The target is a probable nicotinate-nucleotide adenylyltransferase from an unclassified member of the Acidobacteriota, and the sequence used may be a single domain of it. The site is a largely helical surface bordered by loops and a short strand.

Target sequence: MRVSKKIAILGGTFDPIHNGHLAAADTVASTFQVDEVHFVPAFSPPHKQSRGITSPFHRFSMVALATLPFDRFRTSTIEVDALEKRYTVETLEAMNRENPGAELLFIIGTDMYQEIEAWKNFRRLFDLAHLVIVNRPGFPFREDVAPFQVIKEPQVVTLPEKTAVFYLPFVELPISSTEIRDDRRRGAEVRQWLPPLVWSYIERNKLYS

Starting binder, a 75-residue minibinder: MEEESDEERRVRRALLMQMKAVLEVVLYTYGDEEFREIYEEFEEKFGDDGDDEDDPDFPDRVLMRLRRIIRRRRR

Backbone model:
Amino acid sequence: MRVSKKIAILGGTFDPIHNGHLAAADTVASTFQVDEVHFVPAFSPPHKQSRGITSPFHRFSMVALATLPFDRFRTSTIEVDALEKRYTVETLEAMNRENPGAELLFIIGTDMYQEIEAWKNFRRLFDLAHLVIVNRPGFPFREDVAPFQVIKEPQVVTLPEKTAVFYLPFVELPISSTEIRDDRRRGAEVRQWLPPLVWSYIERNKLYS
Amino acid sequence: MEEESDEERRVRRALLMQMKAVLEVVLYTYGDEEFREIYEEFEEKFGDDGDDEDDPDFPDRVLMRLRRIIRRRRR
Repeated sequence: MRVSKKIAILGGTFDPIHNGHLAAADTVASTFQVDEVHFVPAFSPPHKQSRGITSPFHRFSMVALATLPFDRFRTSTIEVDALEKRYTVETLEAMNRENPGAELLFIIGTDMYQEIEAWKNFRRLFDLAHLVIVNRPGFPFREDVAPFQVIKEPQVVTLPEKTAVFYLPFVELPISSTEIRDDRRRGAEVRQWLPPLVWSYIERNKLYS
Repeated sequence: MEEESDEERRVRRALLMQMKAVLEVVLYTYGDEEFREIYEEFEEKFGDDGDDEDDPDFPDRVLMRLRRIIRRRRR
């Protein structure tokens, strides 16, 4: 059997993407020796209501700009190409079709993991991908959803053949897109939390001001 | 070539417009001849319509070229 390609997926609204997203993705990729990390911005068709959320096209552009400096980061159009709202299970199924034989890792924070039972076909997600749970401060890891392994410190981990759940408490997402948006609206400096090209995009397009 | 729906055409055009926006920010930030060359190739191929029937991978290739240049400059 050939060694399979390892692809991690980080989904999110990314309004905006920030250095915390990039740092978490990079650490997960090093831990599991991932070949590529695909950032998948949530997409709503332009004719659908999207109250209080920055245009999906702006968010896609910022993710594309943020990922440019990293050899193993990709911005995925997989949800845009579907031309319809996609649930996570459908995105993972499409990733499998486009990357036959790949091992998938799905990265989410403890905040999203708390609600995972409400996701469409959430048990199917566990069949499609390894889940990698990173720490969102203020949101405890749920131990009652599925069997899991804890990786307490930076190290290299070999993926098992059967999909598994991994909790990485040392990987944190302390930066909040909401706080970035609120701080910029108040005139506070936010540049330090953002990739340089993302800041340039926000400034040029007068976002969050 | 398969005929795409109006919705598919609208999304494809939106993606190409976003690629133009990405290129403009990169060019604004760095102002380099290499980025200008990529921008001009994009404009020649797509123009204002963003119509490239036979090159669906072009946006990905643009991103790969930008990534390569940006990586070089970080060194």

Binder helix 1 runs from target L83 past F57 and L65 to L197 and Y201, while helix 3 lies against target L68 to R74. Nothing here is measured in the lab; all structures and binding effects are computed predictions. Each step mutates the parent sequence, meaning the best binder so far, and is compared with it.

Step 1 pairs E24->W with R74->I, and the variant ranks lower. In the parent sequence, binder E24 grazes target R204, and binder R74 rests on target P69 and hydrogen-bonds to its backbone. An isoleucine side chain cannot make that bond, but the variant has no reliable placement, so the cause stays open.

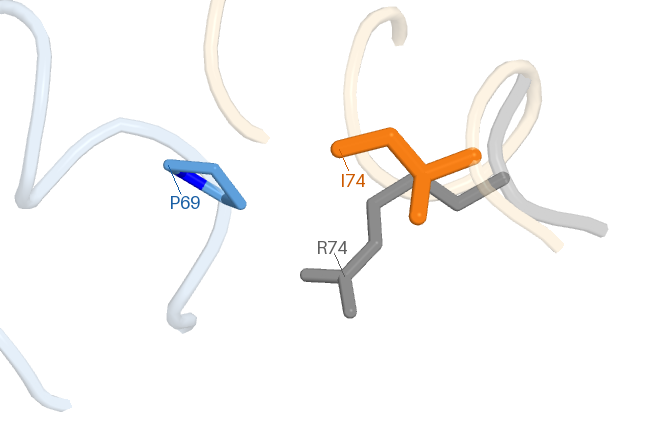
R74->I beside target P69, with the old side chain in gray, the new one in orange and target residues in blue. Dashes in these pictures mark polar contacts in a single prediction; the text goes by what most predictions agree on, which may be fewer bonds.

With L66->W and I70->M, step 2 is expected to give a weaker binder. Both original residues lie against target L68, and binder I70 also meets target P69. Longer or bulkier side chains may crowd this patch, though the model cannot place the variant with confidence.

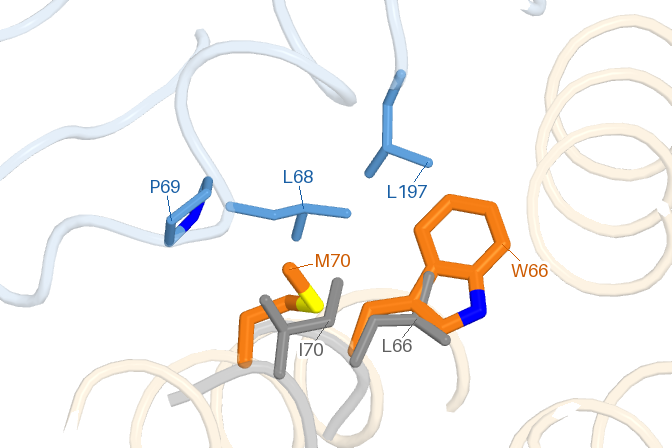
I70->M and L66->W with target L68, P69 and L197.

Step 3 tries E8->L and R67->Y and ranks lower. Binder E8 leans on target L83. Binder R67 touches target L68 and D71 and hydrogen-bonds to the backbone of F73, despite the like charge of target R74 nearby. Tyrosine may be unable to reproduce that bond, but the new contacts are uncertain.

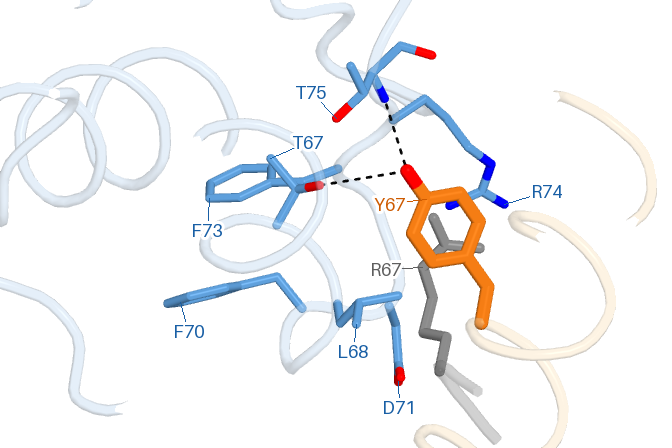
R67->Y with target L68, D71, F73 and R74.

L15->A, A21->V and Y30->Q make up step 4, expected to be a weaker binder. Binder L15 covers target F60 and V80, binder A21 hardly reaches target Y201, and binder Y30 sits on target L197. No dependable pose emerges; the loss of nonpolar surface at 15 and 30 is a plausible cause.

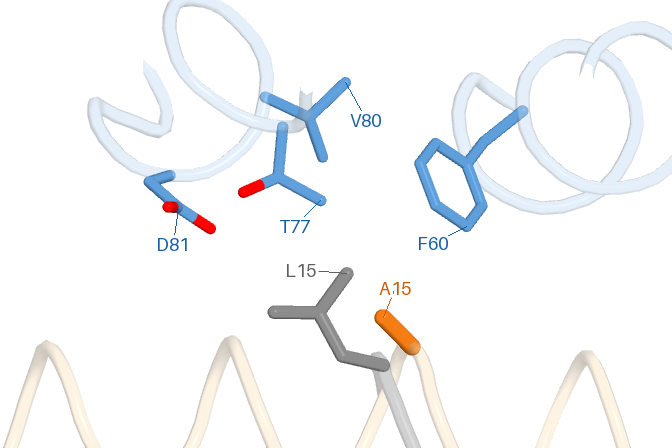
L15->A with target F60, T77, V80 and D81.

In step 5, E8->K, E24->P and Y30->V give a variant that ranks lower. The replaced residues face target L83, R204 and L197, respectively. Proline in mid-helix removes a backbone hydrogen bond and could bend helix 1, although the binding mode is too uncertain to tell.

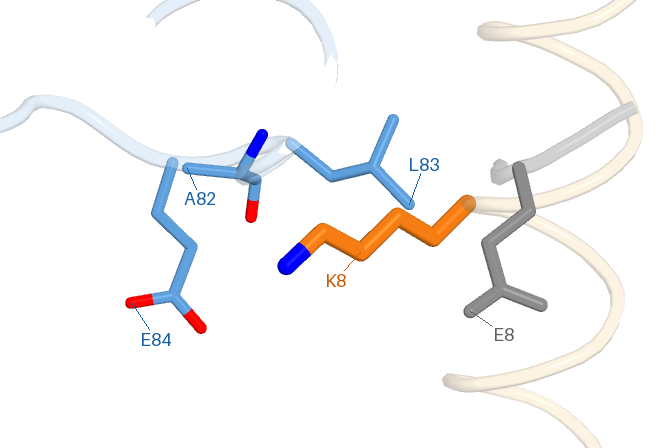
E8->K near target A82, L83 and E84, with the variant laid onto the pose of the parent sequence.

Step 6 combines E8->Y with L63->V and is expected to bind more weakly. Binder E8 contacts target L83, and binder L63 contacts target L68. Valine has less reach than leucine, but without a trustworthy pose neither mutation can be blamed.

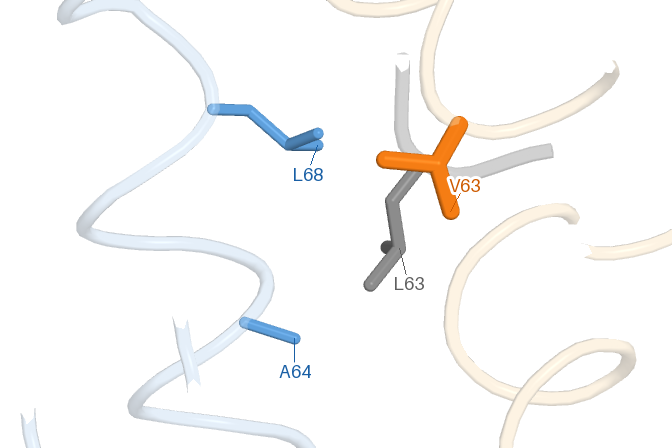
L63->V with target A64 and L68.

V26->A, L66->E and R67->K, in step 7, rank lower. Binder V26 lies on target L197, and binder L66 and R67 on target L68. The variant is not confidently docked. Glutamate would put a charge against a leucine, and lysine keeps arginine's charge without its forked hydrogen-bonding group, so either might contribute.

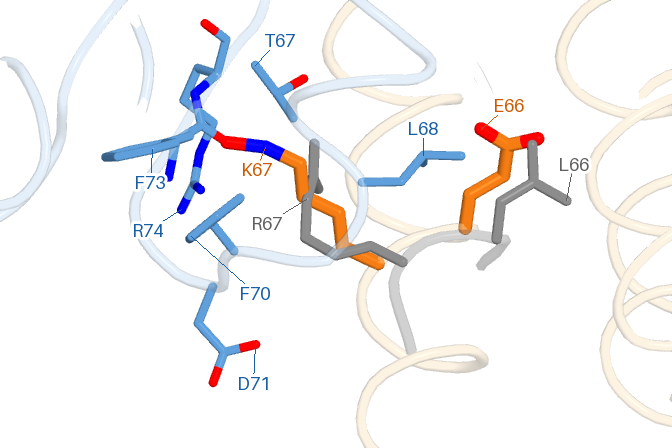
R67->K and L66->E with target L68, F70, D71, F73 and R74.

Step 8 brings A21->M together with L63->V, and the result is expected to be a stronger binder. Where alanine only brushed target Y201, methionine settles against both Y201 and F57. Binder V63 nearly lets go of target L68. Elsewhere, binder V11 picks up target D81, and target S61 trades packing with binder V22 for Q18. The flexible, nonpolar methionine filling space between aromatic rings is the likelier source of the gain, though it is not tested alone. Both mutations enter the parent sequence.

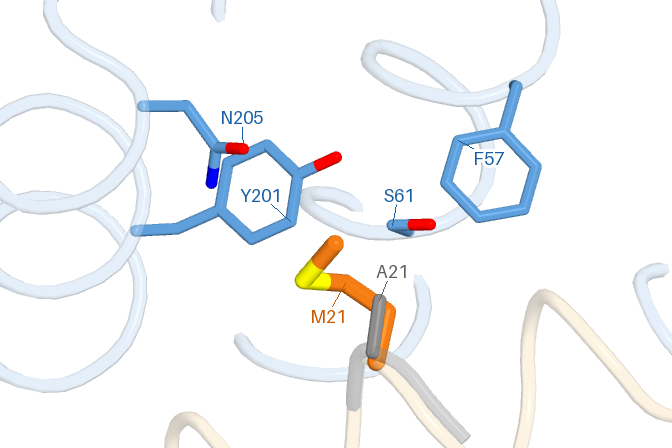
A21->M with target F57, S61, Y201 and N205.

Step 9, with V11->K, E24->W and R67->Q, ranks far lower. Binder V11 touches target D81, binder E24 skims target R204, and binder R67 still bonds to the backbone of target F73. The variant has no convincing pose. Tyrosine, lysine and glutamine at 67 all appear in lower-ranking variants, suggesting that arginine suits this spot, though other mutations accompany each.

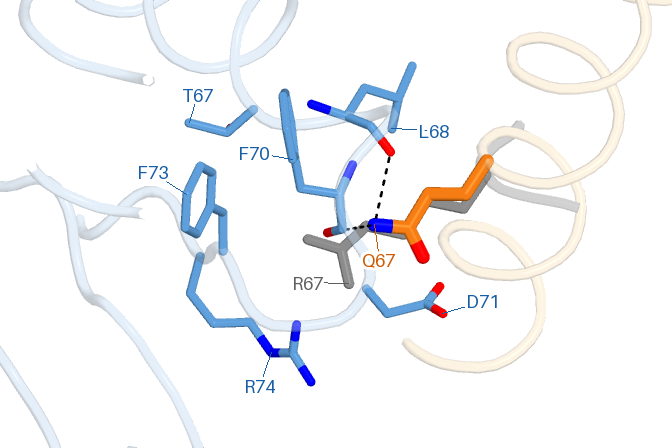
R67->Q with target L68, F70, D71, F73 and R74.

Q18->H, V63->L and R71->L form step 10, which is expected to be a much stronger binder. Binder Q18 lay against target F57, F60 and S61; histidine keeps F57 and reaches H58. The restored L63 meets target A64 and L68. Binder R71 gives up its salt bridge to target D71, and leucine spreads across P69, F70 and D71 instead. Binder V11 shifts from target D81 to F57 and binder V22 regains target S61, while binder T29 loses its hydrogen bond to target S200 and binder Y30 leaves target L197. Better ring and nonpolar packing seems to outweigh the lost polar contacts, but the credit cannot be divided. All three mutations are carried forward.

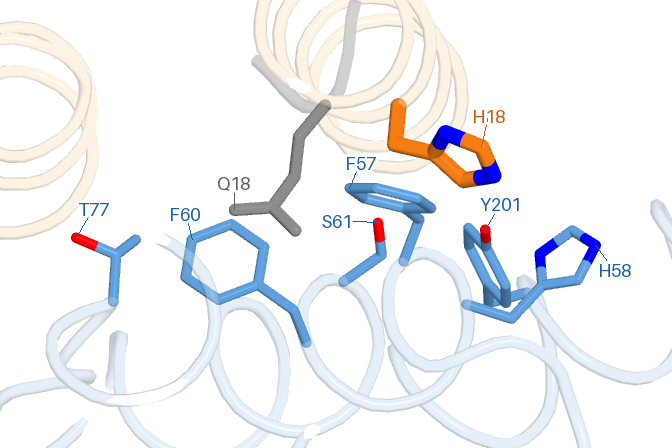
Q18->H with target F57, H58, F60 and S61.

Step 11 introduces E8->P, V26->P and I70->P and ranks far lower. Binder E8 contacts target L83, binder V26 lightly touches target L65 and L68, and binder I70 covers target L68 and P69. Prolines in both contacting helices probably disturb their shape, and the model finds no credible placement.

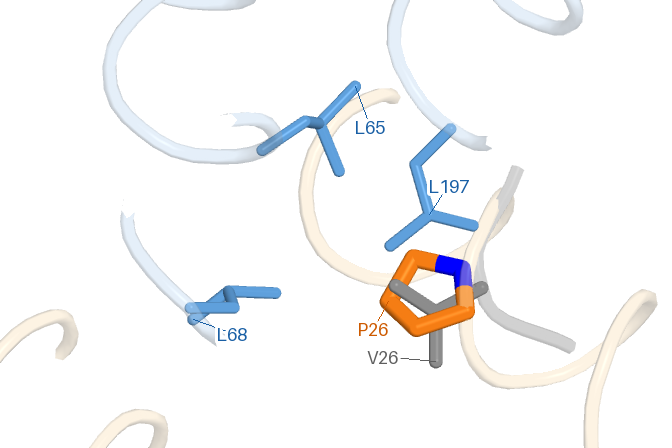
V26->P with target L65, L68 and L197.

A much weaker binder is expected from step 12, which makes E8->Q, R10->N and V25->F. Binder Q8 keeps target L83, and position 10 has no lasting contact before or after. Binder V25 fits against target L65 and Y201, whereas phenylalanine leaves L65 for L197, S200, Y201 and R204. The salt bridge that binder E24 makes with target R204 in the parent sequence disappears, as does the packing of binder I70 on target P69 and binder L71 on target F70. The large ring may wedge the binder out of position even as it touches more residues.

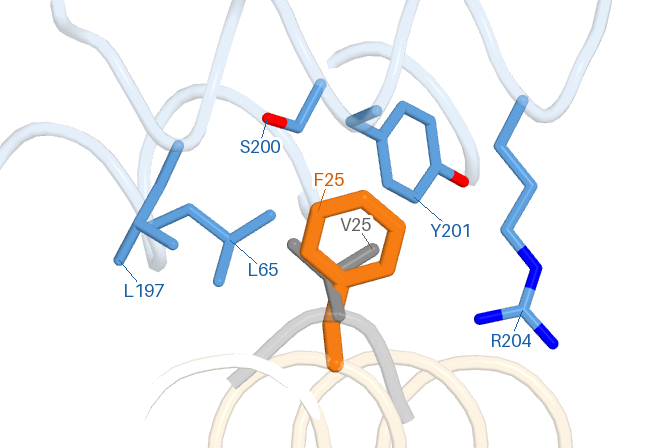
V25->F with target L65, L197, S200, Y201 and R204.

Step 13 applies A14->L, L15->D and M21->E, and it ranks far lower. The original residues rest on target F57, F60 and Y201, respectively. Acidic side chains against aromatic rings would be costly to bury, and leucine may be too large at 14. These are inferences, as the new pose is unresolved.

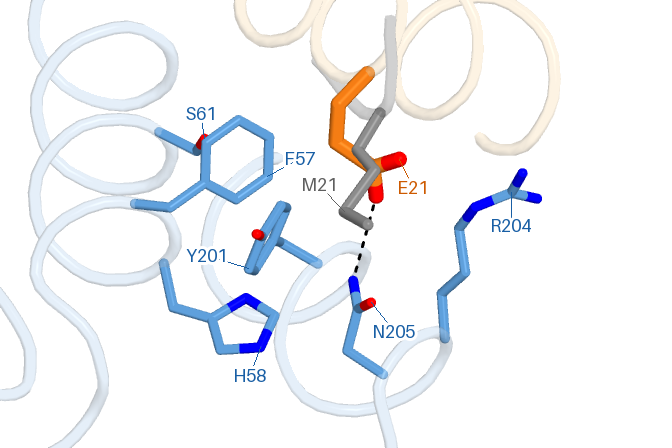
M21->E with target F57, H58, S61, Y201, R204 and N205.

For step 14, L15->M and E24->I, the expectation is a much weaker binder. Methionine extends the contact at 15 from target F60 to F57 and V80. Isoleucine touches target R204, as binder M21 now does, but cannot keep glutamate's salt bridge. Binder L63 also comes off target L68. The lost charge pair may matter more than the added packing, though the mutations are not separated.

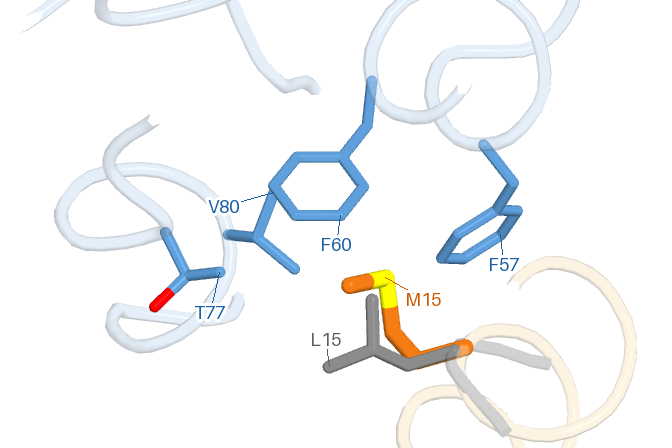
L15->M with target F57, F60, T77 and V80.

V11->L and L66->A, in step 15, rank far lower. Binder L11 meets target F57 and L83 just as valine does, while binder A66 scarcely reaches target L68, which leucine covered. Uncovering L68 is the more visible explanation, but a poorer fit at 11 is also possible.

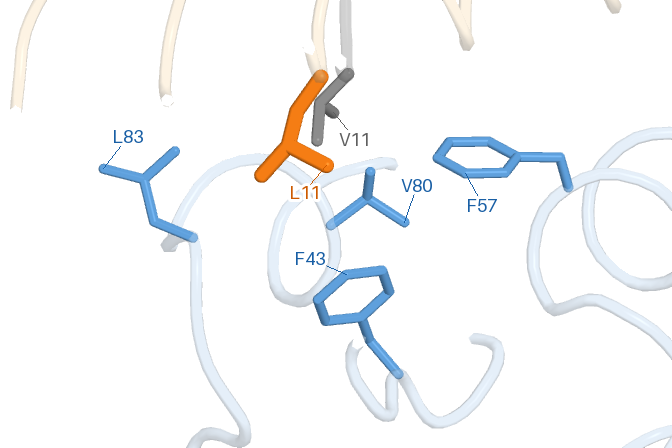
V11->L with target F43, F57, V80 and L83.

Step 16 makes E4->R, E7->P and P59->L and is expected to yield a stronger binder. Position 4, in a loop, stays clear of the target, and position 7, early in helix 1 where proline is easier to accommodate, still only grazes target L83. Binder P59 touched target F60 and T77, but leucine has no steady partner. These contacts do not explain the gain. It may come from a shift of helix 1, as binder V11 and L15 reach target V80 and binder R12 forms a salt bridge with target D81. Meanwhile, binder L63 loses target L68 and binder L71 loses target F70. All three mutations are kept.

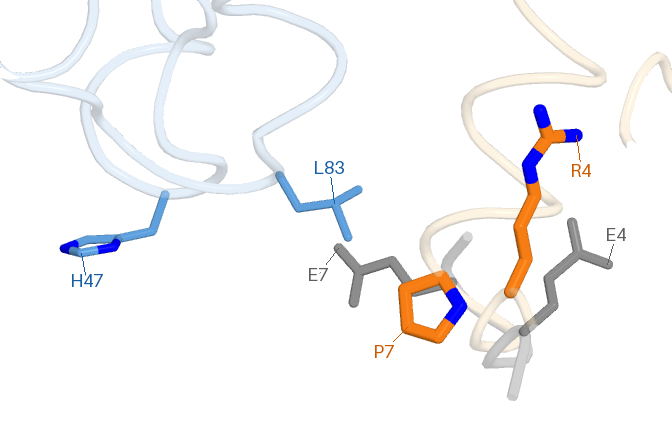
E7->P and E4->R with target H47 and L83.

The step 16 design is the best overall. It ranks far higher than the start, has a confidently predicted interface, and carries E4->R, E7->P, Q18->H, A21->M, P59->L and R71->L.

Final sequence: MEERSDPERRVRRALLMHMKMVLEVVLYTYGDEEFREIYEEFEEKFGDDGDDEDDPDFLDRVLMRLRRIILRRRR

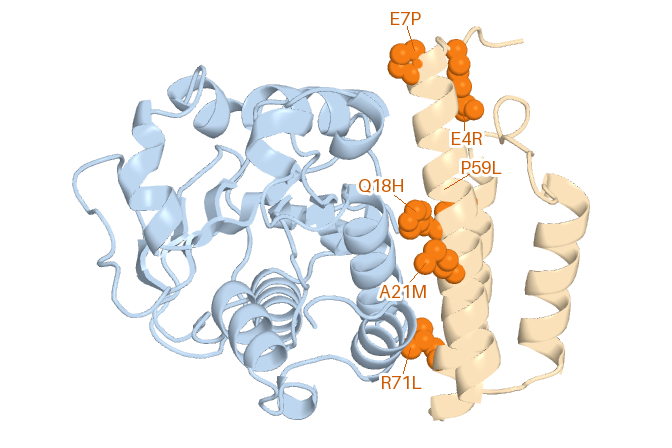
The whole final complex, with the target in pale blue, the binder in pale orange and side chains that differ from the start as orange spheres.

The predictions favor a binder whose helix 1 presents a mostly nonpolar face. Binder V11, A14 and L15 cover the target patch of F57, F60 and V80, with histidine at 18 beside target F57 and H58. Methionine at 21 reaches target Y201, and compact valines at 22 and 25 sit on target L65. Charge pairs lie at the edges, joining binder R12 to target D81 and binder E24 to target R204.

On helix 3, the predictions favor aliphatic side chains at 63, 66, 70 and 71, over target A64, L68 and P69, and arginines at 67 and 74 that hydrogen-bond to the target backbone. They disfavor mid-helix prolines, acids facing nonpolar patches, a bulky ring at 25, loss of the acid at 24, and trimming 15 or 66 to alanine. Since every step changes several residues, each of these preferences is an inference from combined mutations.